Student: The target is a VapC family toxin from a type II toxin-antitoxin system: MSGVVIDNSAAVLLSAQATFPLDGAPHYAPELIDIEYASALRKLVMRGTLEASEASQYIEDWSANSLIRCNHTMLLTRIWALRNNITPYDATYVALAEALEVPLVTADRRLAHGAAAYCDVITVGDDGAESL

The starting nanobody is: QVQLQESGGGLVQAGGSLRLSCAASGRPLSYLTVGWFRQAPGKEREFVAAVMALVGSTYYADSVKGRFTISRDNAKNTVFLQMNSLKPEDTAVYYCAGIQSLNPLTSPSQAKYWGKGTQVTVSS

Predicted structure:
Amino acid sequence: MSGVVIDNSAAVLLSAQATFPLDGAPHYAPELIDIEYASALRKLVMRGTLEASEASQYIEDWSANSLIRCNHTMLLTRIWALRNNITPYDATYVALAEALEVPLVTADRRLAHGAAAYCDVITVGDDGAESL
Amino acid sequence: QVQLQESGGGLVQAGGSLRLSCAASGRPLSYLTVGWFRQAPGKEREFVAAVMALVGSTYYADSVKGRFTISRDNAKNTVFLQMNSLKPEDTAVYYCAGIQSLNPLTSPSQAKYWGKGTQVTVSS
Repeated sequence: MSGVVIDNSAAVLLSAQATFPLDGAPHYAPELIDIEYASALRKLVMRGTLEASEASQYIEDWSANSLIRCNHTMLLTRIWALRNNITPYDATYVALAEALEVPLVTADRRLAHGAAAYCDVITVGDDGAESL
Repeated sequence: QVQLQESGGGLVQAGGSLRLSCAASGRPLSYLTVGWFRQAPGKEREFVAAVMALVGSTYYADSVKGRFTISRDNAKNTVFLQMNSLKPEDTAVYYCAGIQSLNPLTSPSQAKYWGKGTQVTVSS
């Protein structure tokens, strides 16, 4: 399998940099990412760091993207097995990357560290990169 | 664990060409941003060129733009640095460096993996 699993932290960062999607590789994510993406944008608007009209544009672009959404019901047993090391929210991305045998792309350094035992991880963004 | 090994260094006359290779093992090269740094005697390691993980966008130090070309061959798990129009100022030990990140690799402190280096000497 070629491609990458992308988590919400990387999706938001790359969207803000106008570099999403990454050309040349299929992008996968659990369906959960859509809700996390919207939630992250809502928080930025509430904090005053993003205008509501800009957030609406990000949502529109996101809904039209070529990201391949994957059902996470088939991953539940593995997500549960990881529960003592990784939250279920993060474990769904790790379990998907593990199942597809592709790297996980993330801007979250804590997740990158915790996921390294289970799958290859490619980081993006500076140390302490903003999470949404 | 990633290991990087350089080859292709040597002595060349000014105006000549050399091609350096950096063979990676342990992980697919496409997972790494890989670049070249060089260190002349008495100087700090400086950035030369790099190729980004995944897509493989390339970027160069200003001093080598137009003369050096970096490329990646995923099937050989190898990065190449083609060095043309070499000048005596290009004399240095050339190091291959890598990190599993999509951040641009432009500083030695960013790299996690290093090769042992290969000497390039450009005679006038």

Tutor: All structures and binding effects here are model predictions, not experimental findings.

Student: With each chain numbered sequentially, the first step is V55L in the binder's CDR2, where valine rests against target D23. Does it damage the interface?

Tutor: Yes, predicted binding suffers, so the starting design remains the template for further mutations. The variant has no reliable pose, leaving the cost of the longer side chain unexplained.

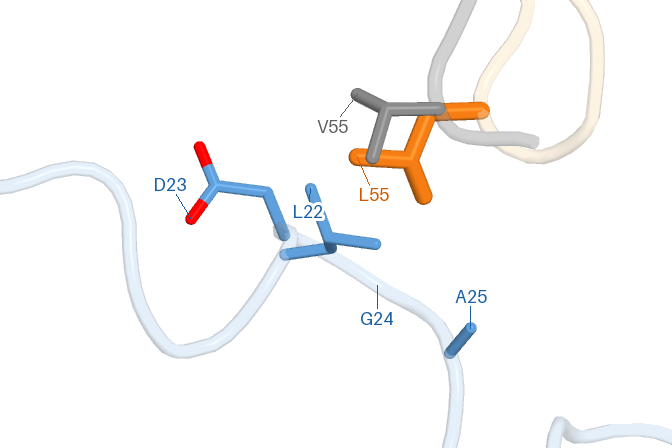
V55L near target L22 and D23, with the old side chain gray, the new one orange and target residues blue. Each close-up shows one of several predicted models, with close polar atoms joined by dashes; the description keeps to bonds found in a majority of the models.

Student: Binder Y31 in CDR1 touches target P103, D120 and I122, while L102 in CDR3 meets target L22, I122 and V124 and pairs backbones with T123. Is binding preserved, improved or reduced following Y31M+L102V?

Tutor: Reduced, in the prediction. No dependable pose emerges. Both side chains shrink and may cover the nonpolar surface less well, but neither can be singled out.

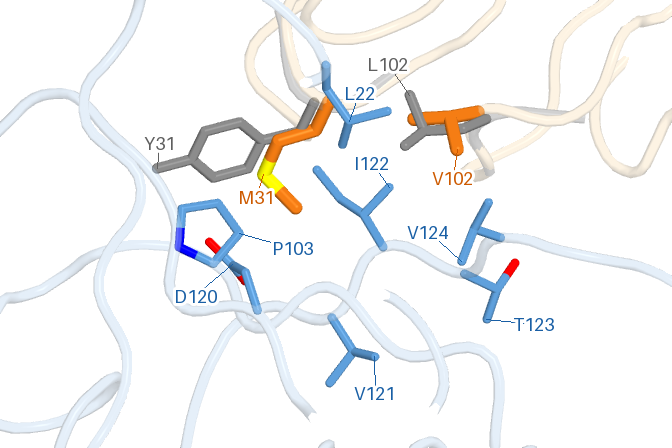
Y31M+L102V with target L22, P103, D120, I122 and V124.

Student: L54 in CDR2 lies against target V4 and I122. Summarise the binding consequence of L54Q.

Tutor: Weaker predicted binding. The binder's placement becomes uncertain, and a polar amide probably suits those two hydrocarbon side chains poorly.

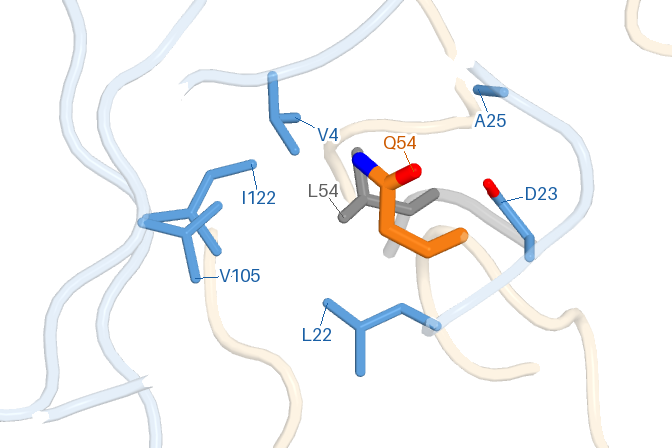
L54Q with target V4, L22 and I122.

Student: What does Y31R do to affinity, replacing the ring that lies on target P103, D120 and I122?

Tutor: It lowers the computed affinity. Arginine could in principle pair with D120, but there is no trustworthy pose to show that. Losing the broad aromatic face may be the cost.

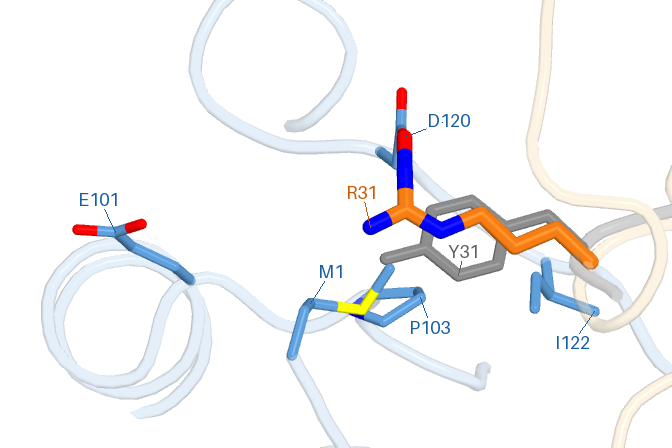
Y31R with target P103, D120 and I122.

Student: R27 in CDR1 forms a salt bridge with target D120, and binder L102 sits among target L22, I122 and V124. Does R27K+L102I harm the interface?

Tutor: No, it is predicted to benefit binding, and it becomes the template. Lysine keeps the salt bridge, and isoleucine keeps the same neighbours and the backbone hydrogen bond to target T123. Beta-branched isoleucine may favor the extended shape needed beside a target strand, though the two mutations are not separated.

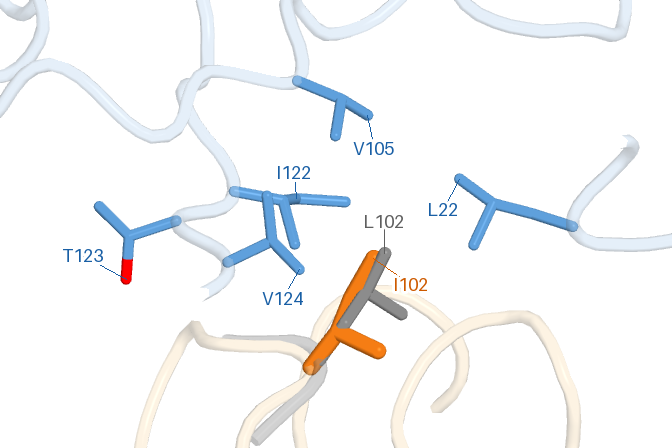
L102I with target L22, I122, T123 and V124.

Student: N103 in CDR3 touches target V124 and G125, hydrogen bonding to the latter's backbone, and binder Y31 still covers target P103, D120 and I122. How does binding fare following Y31K+N103D?

Tutor: It is greatly reduced in the model, and the pair is dropped. No clear pose remains. Losing the tyrosine again is a plausible cause, but the aspartate's share is unknown.

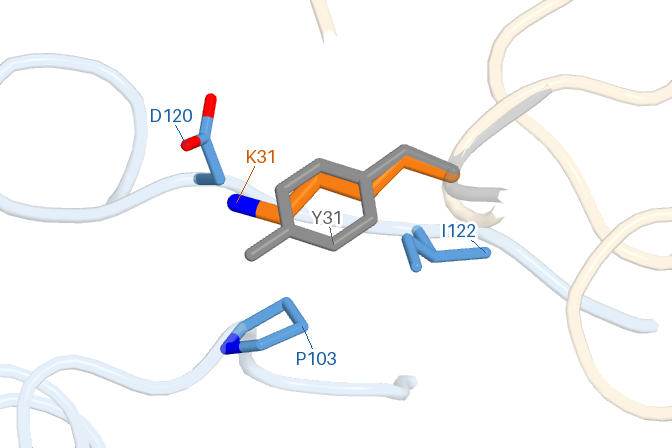
Y31K laid onto the template's pose, with target P103, D120 and I122.

Student: Binder L54 contacts target V4 and I122, and S101 in CDR3 hydrogen bonds to both the backbone and side chain of target T123. Sum up the consequence of L54A+S101K.

Tutor: Much weaker predicted binding. The binder cannot be placed with confidence. Alanine probably leaves a hydrophobic gap, and lysine lacks serine's short hydroxyl group; either or both could be responsible.

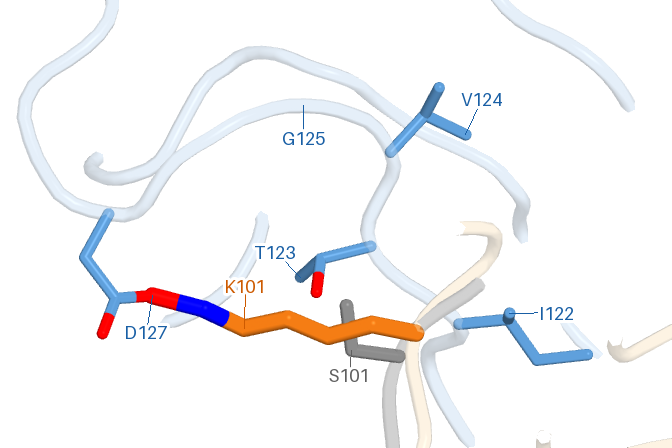
S101K with target T123, V124 and G125.

Student: In the current template, binder V55 leans on target L22. What does V55L do to affinity here?

Tutor: It sharply reduces the expected affinity, so valine stays. Again the pose is unresolved, and the contacts offer no explanation.

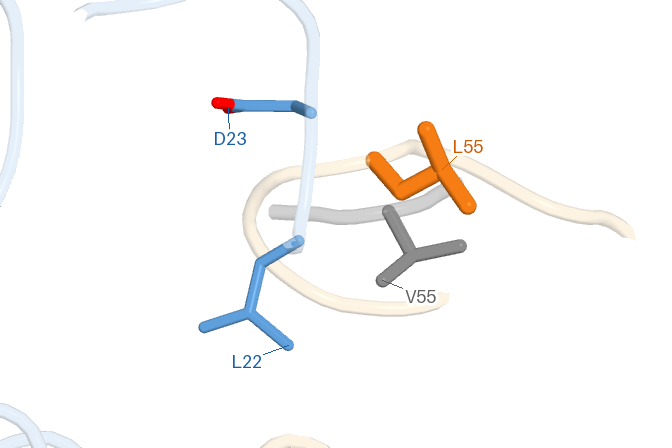
V55L with target L22 and D23.

Student: Does L54Y, at the binder's contact with target V4 and I122, damage the interface?

Tutor: Yes, modelled binding suffers badly. There is no convincing pose, but tyrosine may be too bulky, or its hydroxyl too polar, for the space leucine fills.

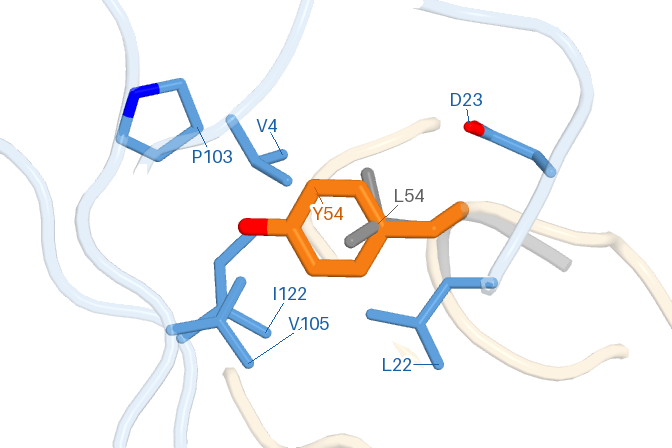
L54Y laid onto the template's pose, with target V4, L22 and I122.

Student: Q100 in CDR3 touches target V121 and I122, hydrogen bonds to the V121 backbone, and bonds to T123 through its own backbone. Is binding preserved, improved or reduced following Q100M?

Tutor: Greatly improved, by prediction, making this the template. Methionine gives up the V121 and I122 contacts, keeps the backbone pairing with T123 and settles against target D120, which binder K27 now also presses against. Perhaps this packing outweighs a hydrogen bond whose amide must first shed water.

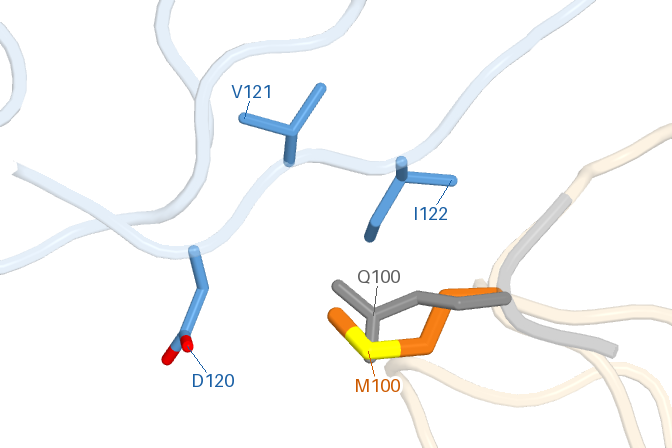
Q100M with target D120, V121 and I122.

Student: Binder Y31 lies on target P103, D120 and I122, and binder I102 on target L22, I122 and V124. Summarise the effect of Y31M+I102M.

Tutor: Strongly reduced binding in the model, so the template stands. Binder M31 keeps tyrosine's partners and adds target M1, while binder M102 loses target I122. Flexible methionines may fit less snugly than a ring and a branched chain, though their effects cannot be separated.

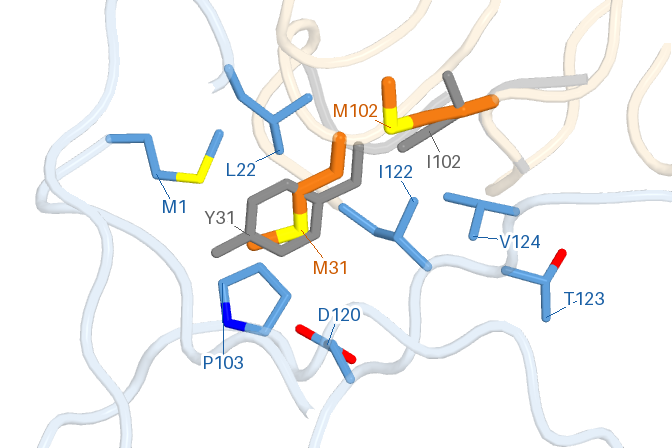
Y31M+I102M with target M1, L22, P103, D120, I122 and V124.

Student: M52 in CDR2 has no consistent contact with the target. What does M52R do to affinity?

Tutor: It raises the predicted affinity and joins the template. Arginine makes no lasting contact either, so contacts do not explain the gain. Longer-range attraction to this acidic target is one possibility.

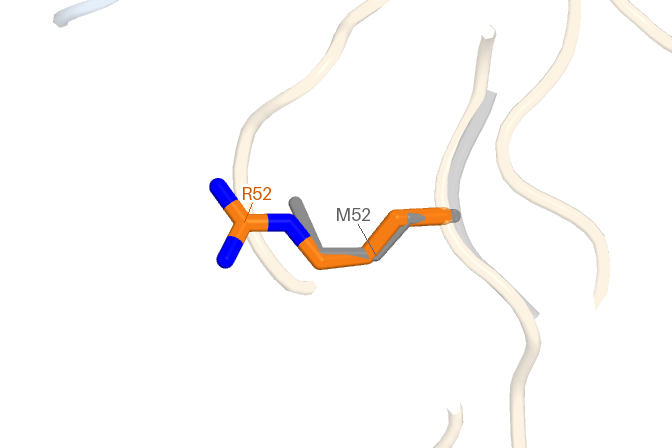
M52R, with no target residue close enough to be drawn.

Student: Binder V55 now only grazes target L22 and D23, while binder N103 still meets target V124 and G125. Does V55L+N103D hurt the interface?

Tutor: No, binding is expected to benefit, and both mutations enter the template. Binder L55 rests on target L22, and binder D103 keeps asparagine's contacts, including the hydrogen bond to the G125 backbone. V55L alone fares worse on earlier templates, so either the intervening mutations make leucine useful or the aspartate carries the pair.

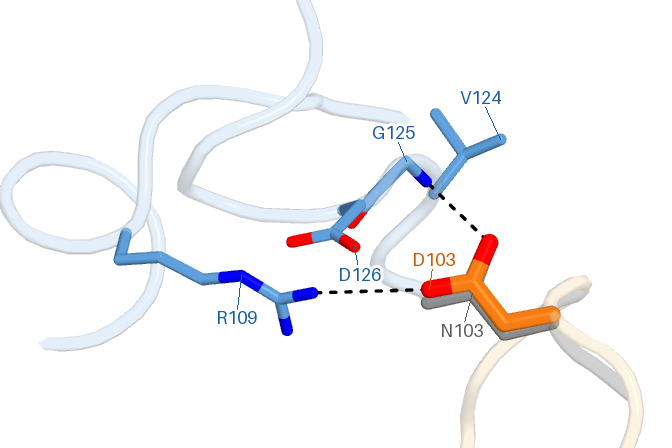
N103D with target R109, V124, G125 and D126.

Student: Binder L54 now touches target L22 as well as V4 and I122. Is binding preserved, improved or reduced following L54G?

Tutor: Heavily reduced, according to the model. No settled pose results. Glycine removes the side chain and loosens the loop, probably leaving that hydrophobic patch uncovered.

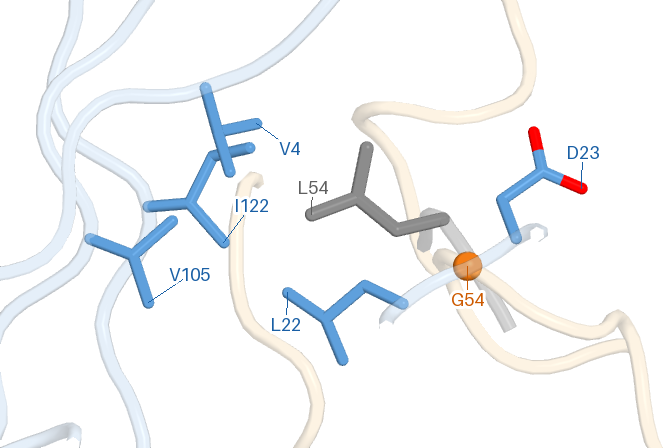
L54G with target V4, L22 and I122.

Student: Binder Y31 covers target P103, D120 and I122, and binder L55 touches target L22. What is the binding consequence of Y31R+L55V?

Tutor: Much weaker computed binding, so neither is kept. Binder R31 retains those neighbours and even adds a salt bridge to D120, and binder V55 still reaches L22. However, binder L54 loses target L22, and binder S101 loses its packing against target T123. The new charge pair seems unable to offset a looser fit, though either mutation could cause that loosening.

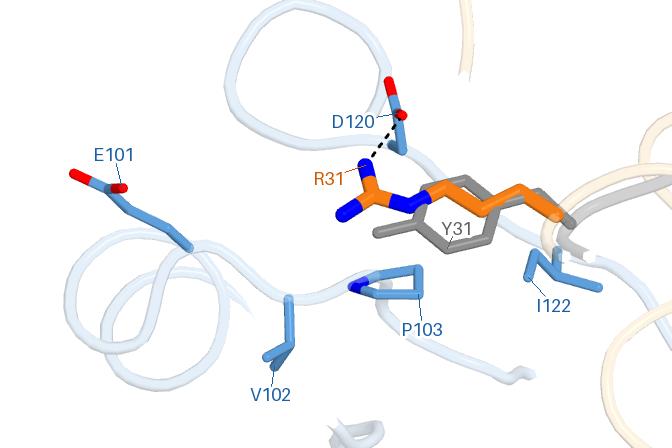
Y31R with target P103, D120 and I122.

Student: Which design is best overall?

Tutor: The one carrying R27K+M52R+V55L+Q100M+L102I+N103D. It is predicted to bind far better than the start, with a confidently modelled interface: QVQLQESGGGLVQAGGSLRLSCAASGKPLSYLTVGWFRQAPGKEREFVAAVRALLGSTYYADSVKGRFTISRDNAKNTVFLQMNSLKPEDTAVYYCAGIMSIDPLTSPSQAKYWGKGTQVTVSS

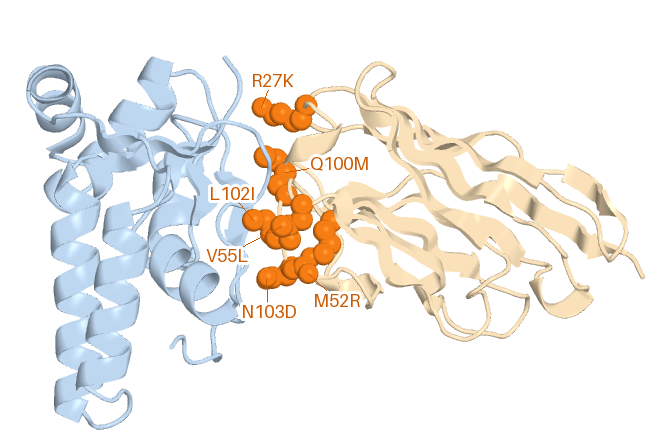
The final complex, with the target pale blue, the binder pale orange and side chains that differ from the start as orange spheres.

Student: What does this target want from a binder?

Tutor: The predictions favor a CDR3 that runs along the target's strand, with binder positions 100 and 102 pairing backbones with target T123. They prefer methionine to glutamine at 100, and retain a small hydroxyl at 101 and a branched hydrophobic residue at 102, against target L22, I122 and V124. At binder 103, asparagine or aspartate can hydrogen bond to target G125.

In CDR1, they favor a positive residue at 27 for target D120 and tyrosine at 31 over target P103 and I122. In CDR2, they favor leucine at 54 on target V4, L22 and I122, and arginine at 52 despite its lack of steady contact. Leucine at 55 is favored only alongside D103 in the later template.

Avoid making binder L54 smaller, polar or aromatic, or trading binder Y31 for a flexible or charged chain: every variant containing such a mutation is predicted to bind worse, even one that gains a salt bridge.